Designing an antibody Fv against the RNA-binding domain of Rho

The starting design was an antibody Fv seated across the strands and loops of the RNA-binding domain of transcription termination factor Rho 1, from Ehrlichia chaffeensis. Every structure and outcome here was computed, and none was measured in a laboratory.

Target: AAIGGGVVEILSDGFGFLRSPEANYAASGDDVYISAGQIKKFNLRTGDIVSGEIRAPSEKERYFTLVKAHSINFTD

Starting design: VH: QVQLVQSGAEVKKPGSSVKVSCKASGGTFSNVNIHWVRQAPGQGLEWIGRIKIVDGTINYNQKFKGRATITADKSTSTAYMELSSLRSEDTAVYYCARSTEENLGVFDYWGQGTLVTVSS VL: QIQLTQSPSSLSASVGDRVTITCSASSSIKAVYWYQQKPGKAPKAWIYYTNNLASGVPSRFSGSGSGTDYTLTISSLQPEDFATYYCQQIYKLPQTFGGGTKVEIK

A model of the two together, with the target as the first chain:
């Protein structure tokens, strides 16, 4: 399984992305999508630092997707 | 094909209310957000608020809180926006638009617009 | 609330020109969304989450930017591209739009 991480940024609709320092935290194709359901499940907030399992985008998707959080702010 | 069809144009007097409907067809209604946006003649776009159909959560632009009421009826796939205490500066085309999480929140379908004219 | 300032407010350009429209936010917004509107019509989704083209949008359009500064670029302007373009942020409530950029034929 692929491992990814970054800083959580949540948009007003409730979904978000993990942003990386390499992209200066800007929106990019390397962002990792986090569904509103995952954000609720793990009680994520903008600014949280997350690492976990990610999956590659399917044919109709544009971004890697967070599948499972392993650590949040360096704890689990 | 997803389509949003709005109610017809209205002419209103100051101090009255207007209720605009927005009927959705051609897609699922239960997991969309319905937004209301207005555009005064020759002007830009102004967000009024939205309703999340899945759980009924409503958010208003504070500018309109107290005057705008957004509702929806799942059984008819119809959203409504009511604006009370109308003034001449409320003259605008009122649009409904939908967004989904799948499309990352973009307003991917818009109604045709409803012109509301407020004049004495 | 987050103010979006579009520049220029209008421009005249010839078919074939490269056109760049900017959208500046009063604070960081993480992403921007773009809509095309022709007179008498509702806006259409054009670019979402900064650089993703909506369905049916020609590849001559592109979006870029980060933080507070975002652009929409048309690499080679075509007659059907004459319209008003609006940027939008959905990062914080209330959601807000830029004032628009009208692109006219020279």
């Amino acid at each position: 399984a692929a491992i990814g991480g970054g800083v959580v940024e949540i948009l007003s609709d409730g979904f978000g992305f993990l942003r990386s320092p390499e992209a200066n935290y800007a929106a990019s194709g390397d962002d990792v999508y986090i569904s509103a359901g995952q954000i609720k499940k793990f009680n994520l907030r903008t600014g949280d630092i997350v690492s976990g399992e990610i999956r590659a985008p399917s044919e109709k998707e544009r971004y890697f997707t967070l599948v499972k959080a392993h650590s949040i702010n360096f704890t689990d | 094909q997803v389509q949003l069809v709005q109610s017809g144009a209205e002419v209103k007097k100051p101090g009255s209310s207007v209720k605009v409907s927005c009927k959705a067809s051609g897609g699922t209604f239960s997991n969309v957000n319905i937004h209301w946006v207005r555009q005064a003649p020759g002007q830009g776009l102004e967000w009024i608020g939205r309703i999340k159909i899945v759980d009924g959560t409503i958010n208003y632009n504070q500018k309109f809180k107290g005057r705008a009421t957004i509702t929806a009826d799942k059984s008819t796939s119809t959203a409504y926006m009511e604006l009370s205490s109308l003034r001449s500066e409320d003259t605008a085309v009122y649009y409904c638009a939908r967004s989904t999480e799948e499309n990352l929140g973009v307003f991917d379908y818009w109604g045709q617009g409803t012109l509301v004219t407020v004049s004495s | 609330q987050i103010q979006l300032t579009q520049s220029p407010s209008s421009l005249s350009a010839s078919v074939g020109d490269r056109v760049t429209i900017t959208c500046s936010a009063s604070s960081s917004i993480k992403a921007v969304y773009w809509y095309q509107q022709k007179p008498g019509k509702a806006p259409k989704a054009w670019i979402y989450y900064t650089n993703n083209l909506a369905s049916g949008v020609p590849s001559r359009f592109s979006g870029s930017g980060s933080g507070t500064d975002y652009t929409l670029t048309i690499s080679s302007l075509q007659p059907e591209d004459f319209a008003t373009y609006y940027c939008q942020q959905i990062y914080k409530l209330p959601q807000t739009f830029g004032g628009g950029t009208k692109v006219e034929i020279k």

Binder residues carry H: for the heavy chain or L: for the light chain, and residues without a prefix are the target's. Numbering is sequential along each chain.

In the heavy chain, H:L104 lay against the aromatic residues F15, F17, Y33 and Y63, while H:E101 hydrogen-bonded to Y33 and the backbone of A36. Both chains met at the target loop holding S12 and D13. There H:R50 formed a salt bridge with D13, H:K52 bonded to its backbone, and CDR-L3 gathered around S12. Farther along, L:K30 paired with E9, and L:Y49 rested on L11, F17, A27 and Y63 while bonding to R19 and D31.

Trial 1. Carrying L:Q95R, the binder was predicted to bind far worse than the starting design, which remained the working design. The CDR-L3 glutamine had hydrogen-bonded to S12, and with arginine there the binder had no reliable placement. One possible reason was excess positive charge near a loop already engaged by H:R50 and H:K52.

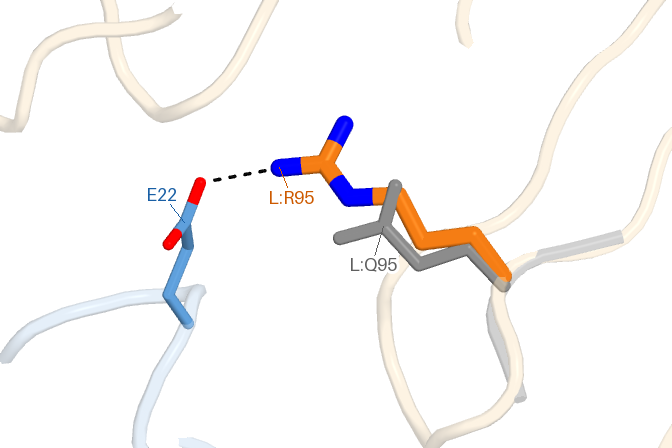
L:Q95R near E22, with the old binder laid onto the new pose, the old side chain gray, the new one orange and the target blue. In every panel, a dashed line is a polar contact in that particular model; the description keeps to bonds found in a majority of the models.

Trial 2. The L:T50V + L:L93F variant was modelled as a far worse binder than the working design. In CDR-L2, L:T50 had only grazed A27, while in CDR-L3, L:L93 had leaned on S12. The new pose was uncertain, and the lost hydroxyl, the added ring or both could have been responsible.

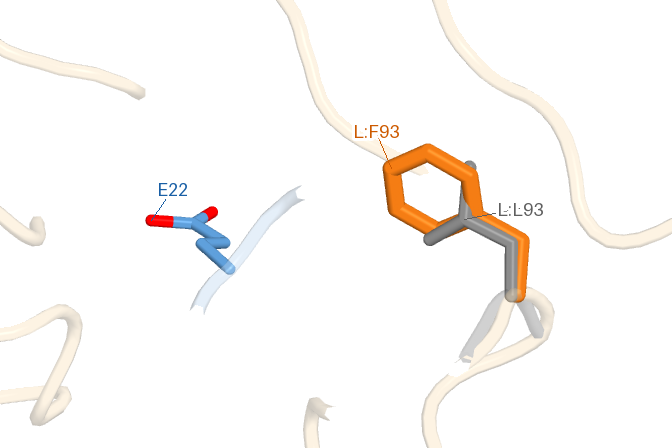
L:L93F and E22, with the old binder overlaid on the new pose.

Trial 3. For H:L104M + H:G105I, predicted affinity declined steeply. In CDR-H3, the leucine had covered the aromatic patch and the glycine had brushed D13 and F15. No dependable pose emerged. Replacing glycine with a branched residue may have crowded or reshaped the loop, although its effect could not be separated from the methionine's.

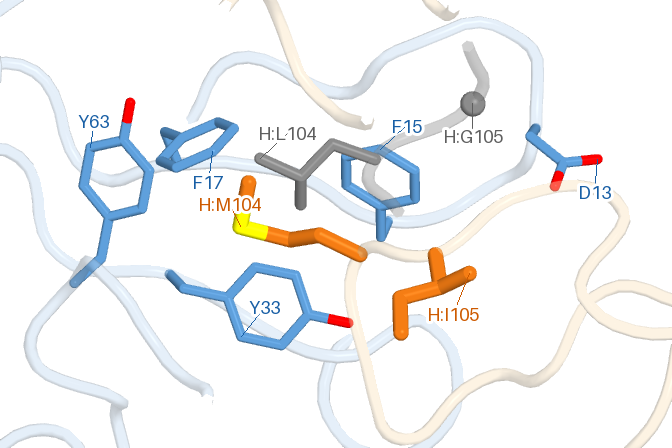
H:L104M + H:G105I with D13, F15, F17, Y33 and Y63.

Trial 4. With L:I90N + L:Y91L, the binder was expected to bind far worse than the working design. Both CDR-L3 positions had held S12 through their backbones, and the isoleucine had also nestled against L11. The new contacts were unclear, but a polar asparagine would plausibly be a poor partner for that target leucine.

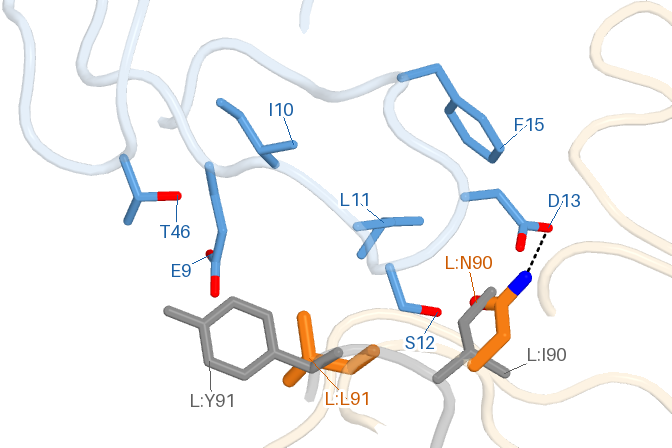
L:I90N + L:Y91L with E9 through D13, F15 and T46.

Trial 5. Against this target, the L:Y91L + L:Q95R variant was a far worse binder in the prediction. Both original residues had hydrogen-bonded to S12, and the variant could not be placed with confidence. The arginine alone had done similar damage, so this said little about the leucine.

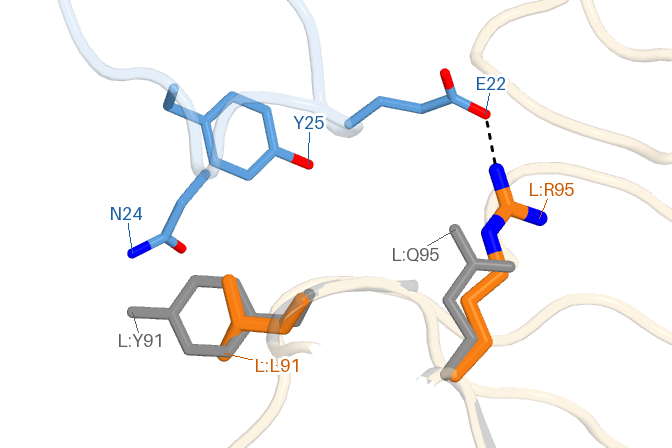
L:Y91L + L:Q95R with E22, N24 and Y25, the old binder superimposed on the new pose.

Trial 6. For L:N51W + L:Y91L, computed affinity fell sharply. L:N51, in CDR-L2, had made glancing contact with Y63, and L:Y91 had bonded to the backbone of S12. Tryptophan may have been too bulky at that edge, but with paired substitutions and a doubtful pose, the cause stayed open.

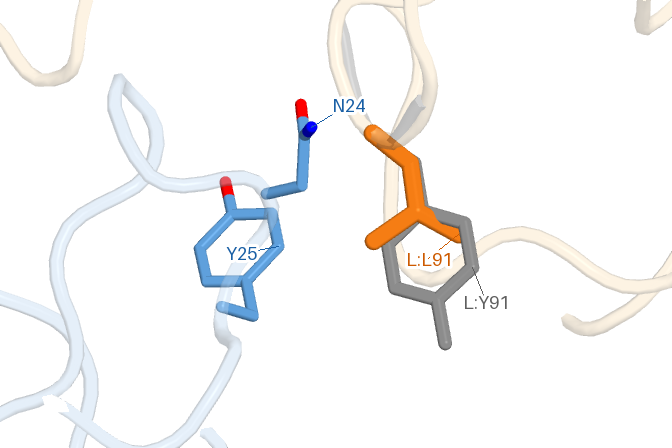
L:Y91L with N24 and Y25, the old binder laid onto the new pose.

Trial 7. Carrying H:E101V, the binder was predicted to bind worse than the working design. This CDR-H3 glutamate had stretched along F15, Y33, S35 and A36, bonding to Y33 and the A36 backbone. Valine is shorter and has no side-chain hydrogen-bond acceptor, which probably explained why no convincing pose remained.

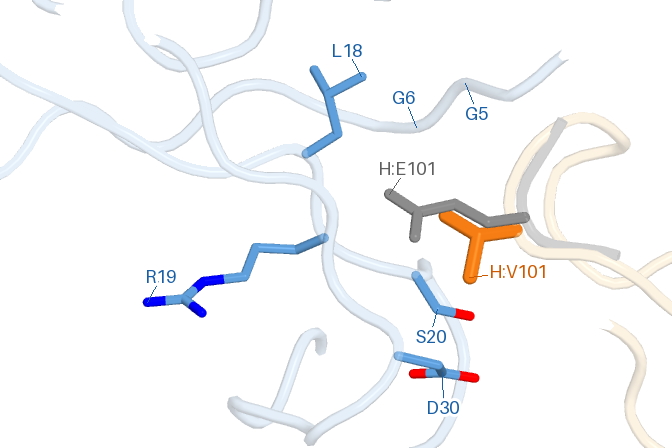
H:E101V with G5, G6, L18, R19, S20 and D30, the old binder overlaid on the new pose.

Trial 8. The H:K52I variant was modelled as a better binder, and it became the working design. The CDR-H2 lysine had bonded to the backbone of D13, whereas isoleucine made no lasting contact with the target. The contacts therefore did not explain the gain, though less positive charge near H:R50 may have helped.

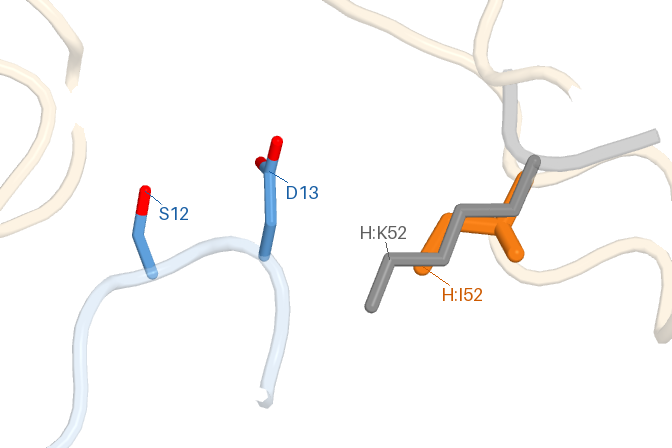
H:K52I with S12 and D13.

Trial 9. For L:A54E + L:Y91L, predicted affinity improved, and both substitutions were carried forward. L:Y91 had been resting on I10. The leucine lay against E9 and L11 instead and kept the backbone bond to S12, while L:K30 gained packing against R19. Neither L:A54 nor L:E54, in CDR-L2, steadily touched the target. Better packing was a plausible explanation, but neither substitution was tested alone. The leucine's earlier setbacks had come with other partners, before H:K52I.

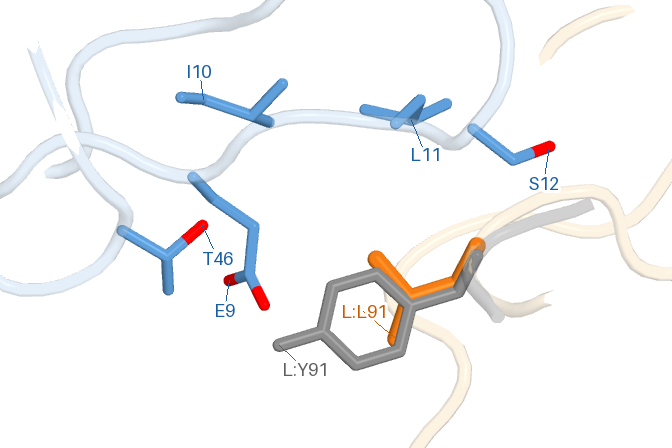
L:Y91L with E9, I10, L11, S12 and T46.

Trial 10. With L:K30R, the binder was expected to bind much like the working design, which stayed unchanged. In CDR-L1, arginine kept the salt bridge to E9 and the packing against E9 and R19. It exchanged a hydrogen bond to R19 for one to the Y25 backbone, but brought its charge close to the positive R19. These effects may have cancelled.

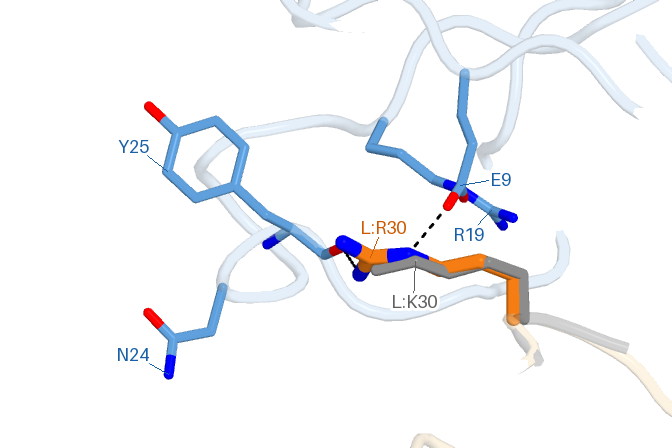
L:K30R with E9, R19, N24 and Y25.

Trial 11. The H:H35Y + L:L93N variant was computed to be a worse binder than the working design. In CDR-H1, tyrosine turned a marginal contact with D13 into a hydrogen bond, and in CDR-L3, asparagine bonded to S12 where leucine had packed. However, H:S99 lost its bond to D13, H:E101 its packing on Y33, and L:L91 its packing on L11. The new polar contacts apparently did not repay those losses.

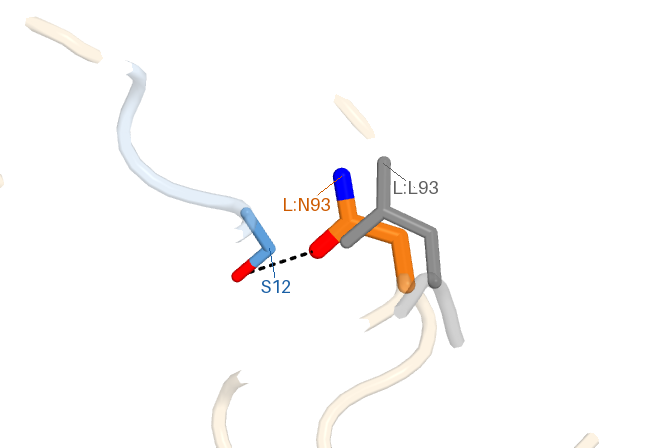
L:L93N with S12.

Trial 12. For H:N31D + L:K30R, predicted affinity held steady, and neither substitution was kept. The CDR-H1 position made no stable contact before or after. L:R30 added a salt bridge with D31 to the pairing with E9, though it sat near R19, and H:N33 gained a bond to D13. Perhaps offsetting this, H:E101 lost packing on Y33 and S35, and L:L91 on L11.

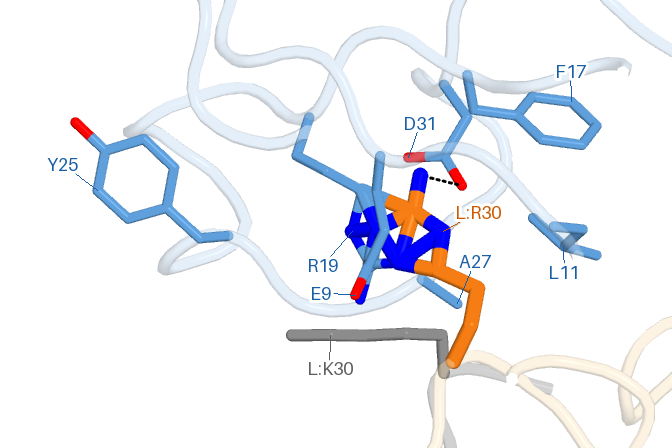
L:K30R with E9, L11, F17, R19, Y25, A27 and D31.

Trial 13. Carrying H:E101Y + L:T50Y, the binder was predicted to bind far worse than the working design. Large rings replaced both the glutamate that bonded to Y33 and A36 and the small threonine that skimmed A27. No trustworthy pose resulted, and either lost hydrogen bonds or crowding could have contributed.

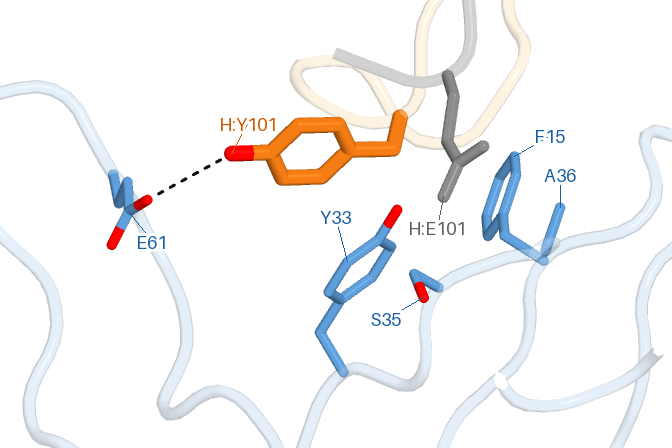
H:E101Y with F15, Y33, S35, A36 and E61.

Trial 14. The H:E101N + L:N52Q variant was modelled as a far worse binder, with its position on the target unresolved. Asparagine is shorter than glutamate and might not have reached Y33 and A36. Glutamine, meanwhile, lengthened a CDR-L2 side chain that had bonded to Y63. Keeping both positions polar was evidently not enough.

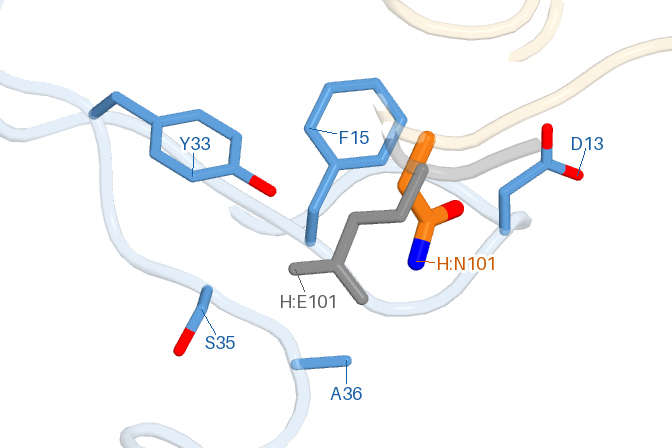
H:E101N with D13, F15, Y33, S35 and A36.

Trial 15. For L:Q95R, computed affinity this time stayed about level, and the working design stood. Glutamine's hydrogen bonds, by now to both S12 and D13, gave way to a salt bridge with D13. H:N33 gained a bond to D13, while L:L91 lost its packing on L11. The substitution so damaging in trial 1 was thus tolerated. Removing H:K52 may have made room for another positive charge, although L:A54E and L:Y91L had also arrived since.

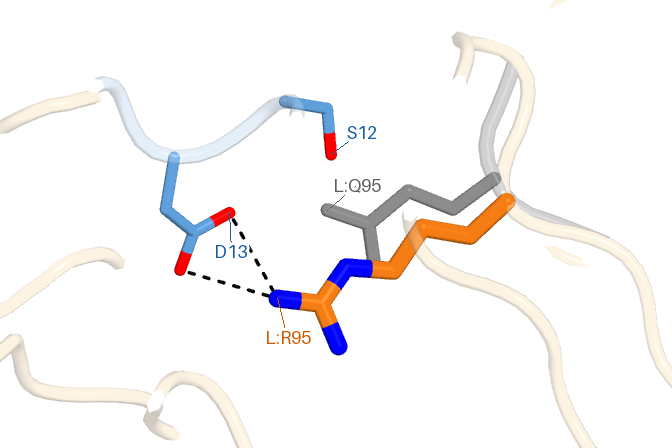
L:Q95R with S12 and D13.

Trial 16. With L:K30R + L:Q95R, the binder was predicted to bind slightly better than the working design, and both substitutions were kept. L:R30 retained the salt bridge to E9 and reached the Y25 backbone, despite the like charge of R19 nearby. L:R95 again replaced glutamine's hydrogen bonds with a salt bridge to D13, and this time L:L91 stayed against L11. Each substitution had been neutral alone, so the small gain seemed to need both.

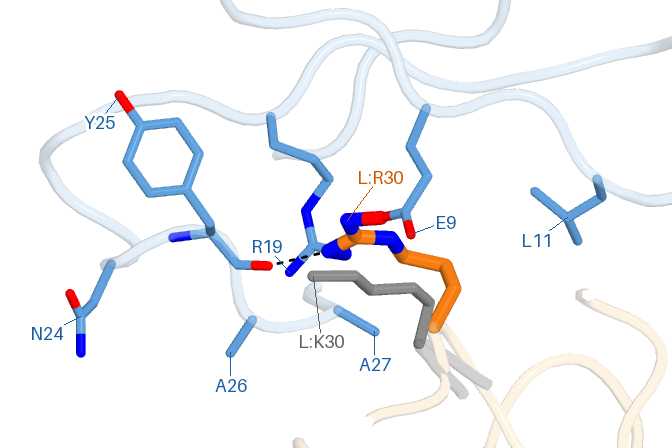
L:K30R with E9, L11, R19 and N24 through A27.

The best design overall came from that last trial and carried H:K52I + L:K30R + L:A54E + L:Y91L + L:Q95R. It was predicted to bind far better than the starting design, with moderate confidence in its modelled interface.

Final design: VH: QVQLVQSGAEVKKPGSSVKVSCKASGGTFSNVNIHWVRQAPGQGLEWIGRIIIVDGTINYNQKFKGRATITADKSTSTAYMELSSLRSEDTAVYYCARSTEENLGVFDYWGQGTLVTVSS VL: QIQLTQSPSSLSASVGDRVTITCSASSSIRAVYWYQQKPGKAPKAWIYYTNNLESGVPSRFSGSGSGTDYTLTISSLQPEDFATYYCQQILKLPRTFGGGTKVEIK

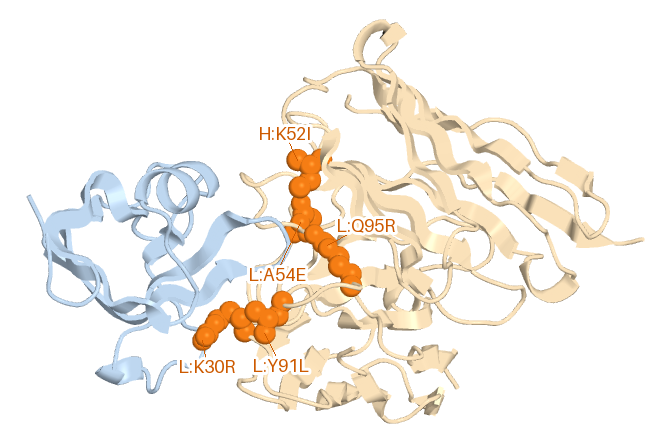
The whole final complex, with the target pale blue, the binder pale orange and the side chains that differ from the start as orange spheres.

So what did this target want from a binder? The predictions favored hydrophobic cover for its aromatic patch, supplied by H:L104 and L:Y49, and a long hydrogen-bond acceptor, H:E101, reaching Y33 and A36. They favored the nonpolar L:I90 and L:L91 against L11, with their backbones holding S12 and L:L93 packed alongside. Acidic residues were met by positive ones: E9 by L:K30 or L:R30, and D13 by H:R50, joined by L:R95 only in the later background. Nearby, isoleucine was preferred to H:K52. The roles of H:R50 and L:Y49 rested on contacts alone, since neither was varied.

The predictions argued against replacing H:E101. On the weaker evidence of paired substitutions, they also argued against adding bulk at H:G105, L:T50 or L:N51, and against trading the nonpolar packing of CDR-L3 for asparagine. Above all, they favored judging each substitution in its setting, because the same arginine could be harmful, neutral or mildly helpful depending on the rest of the binder.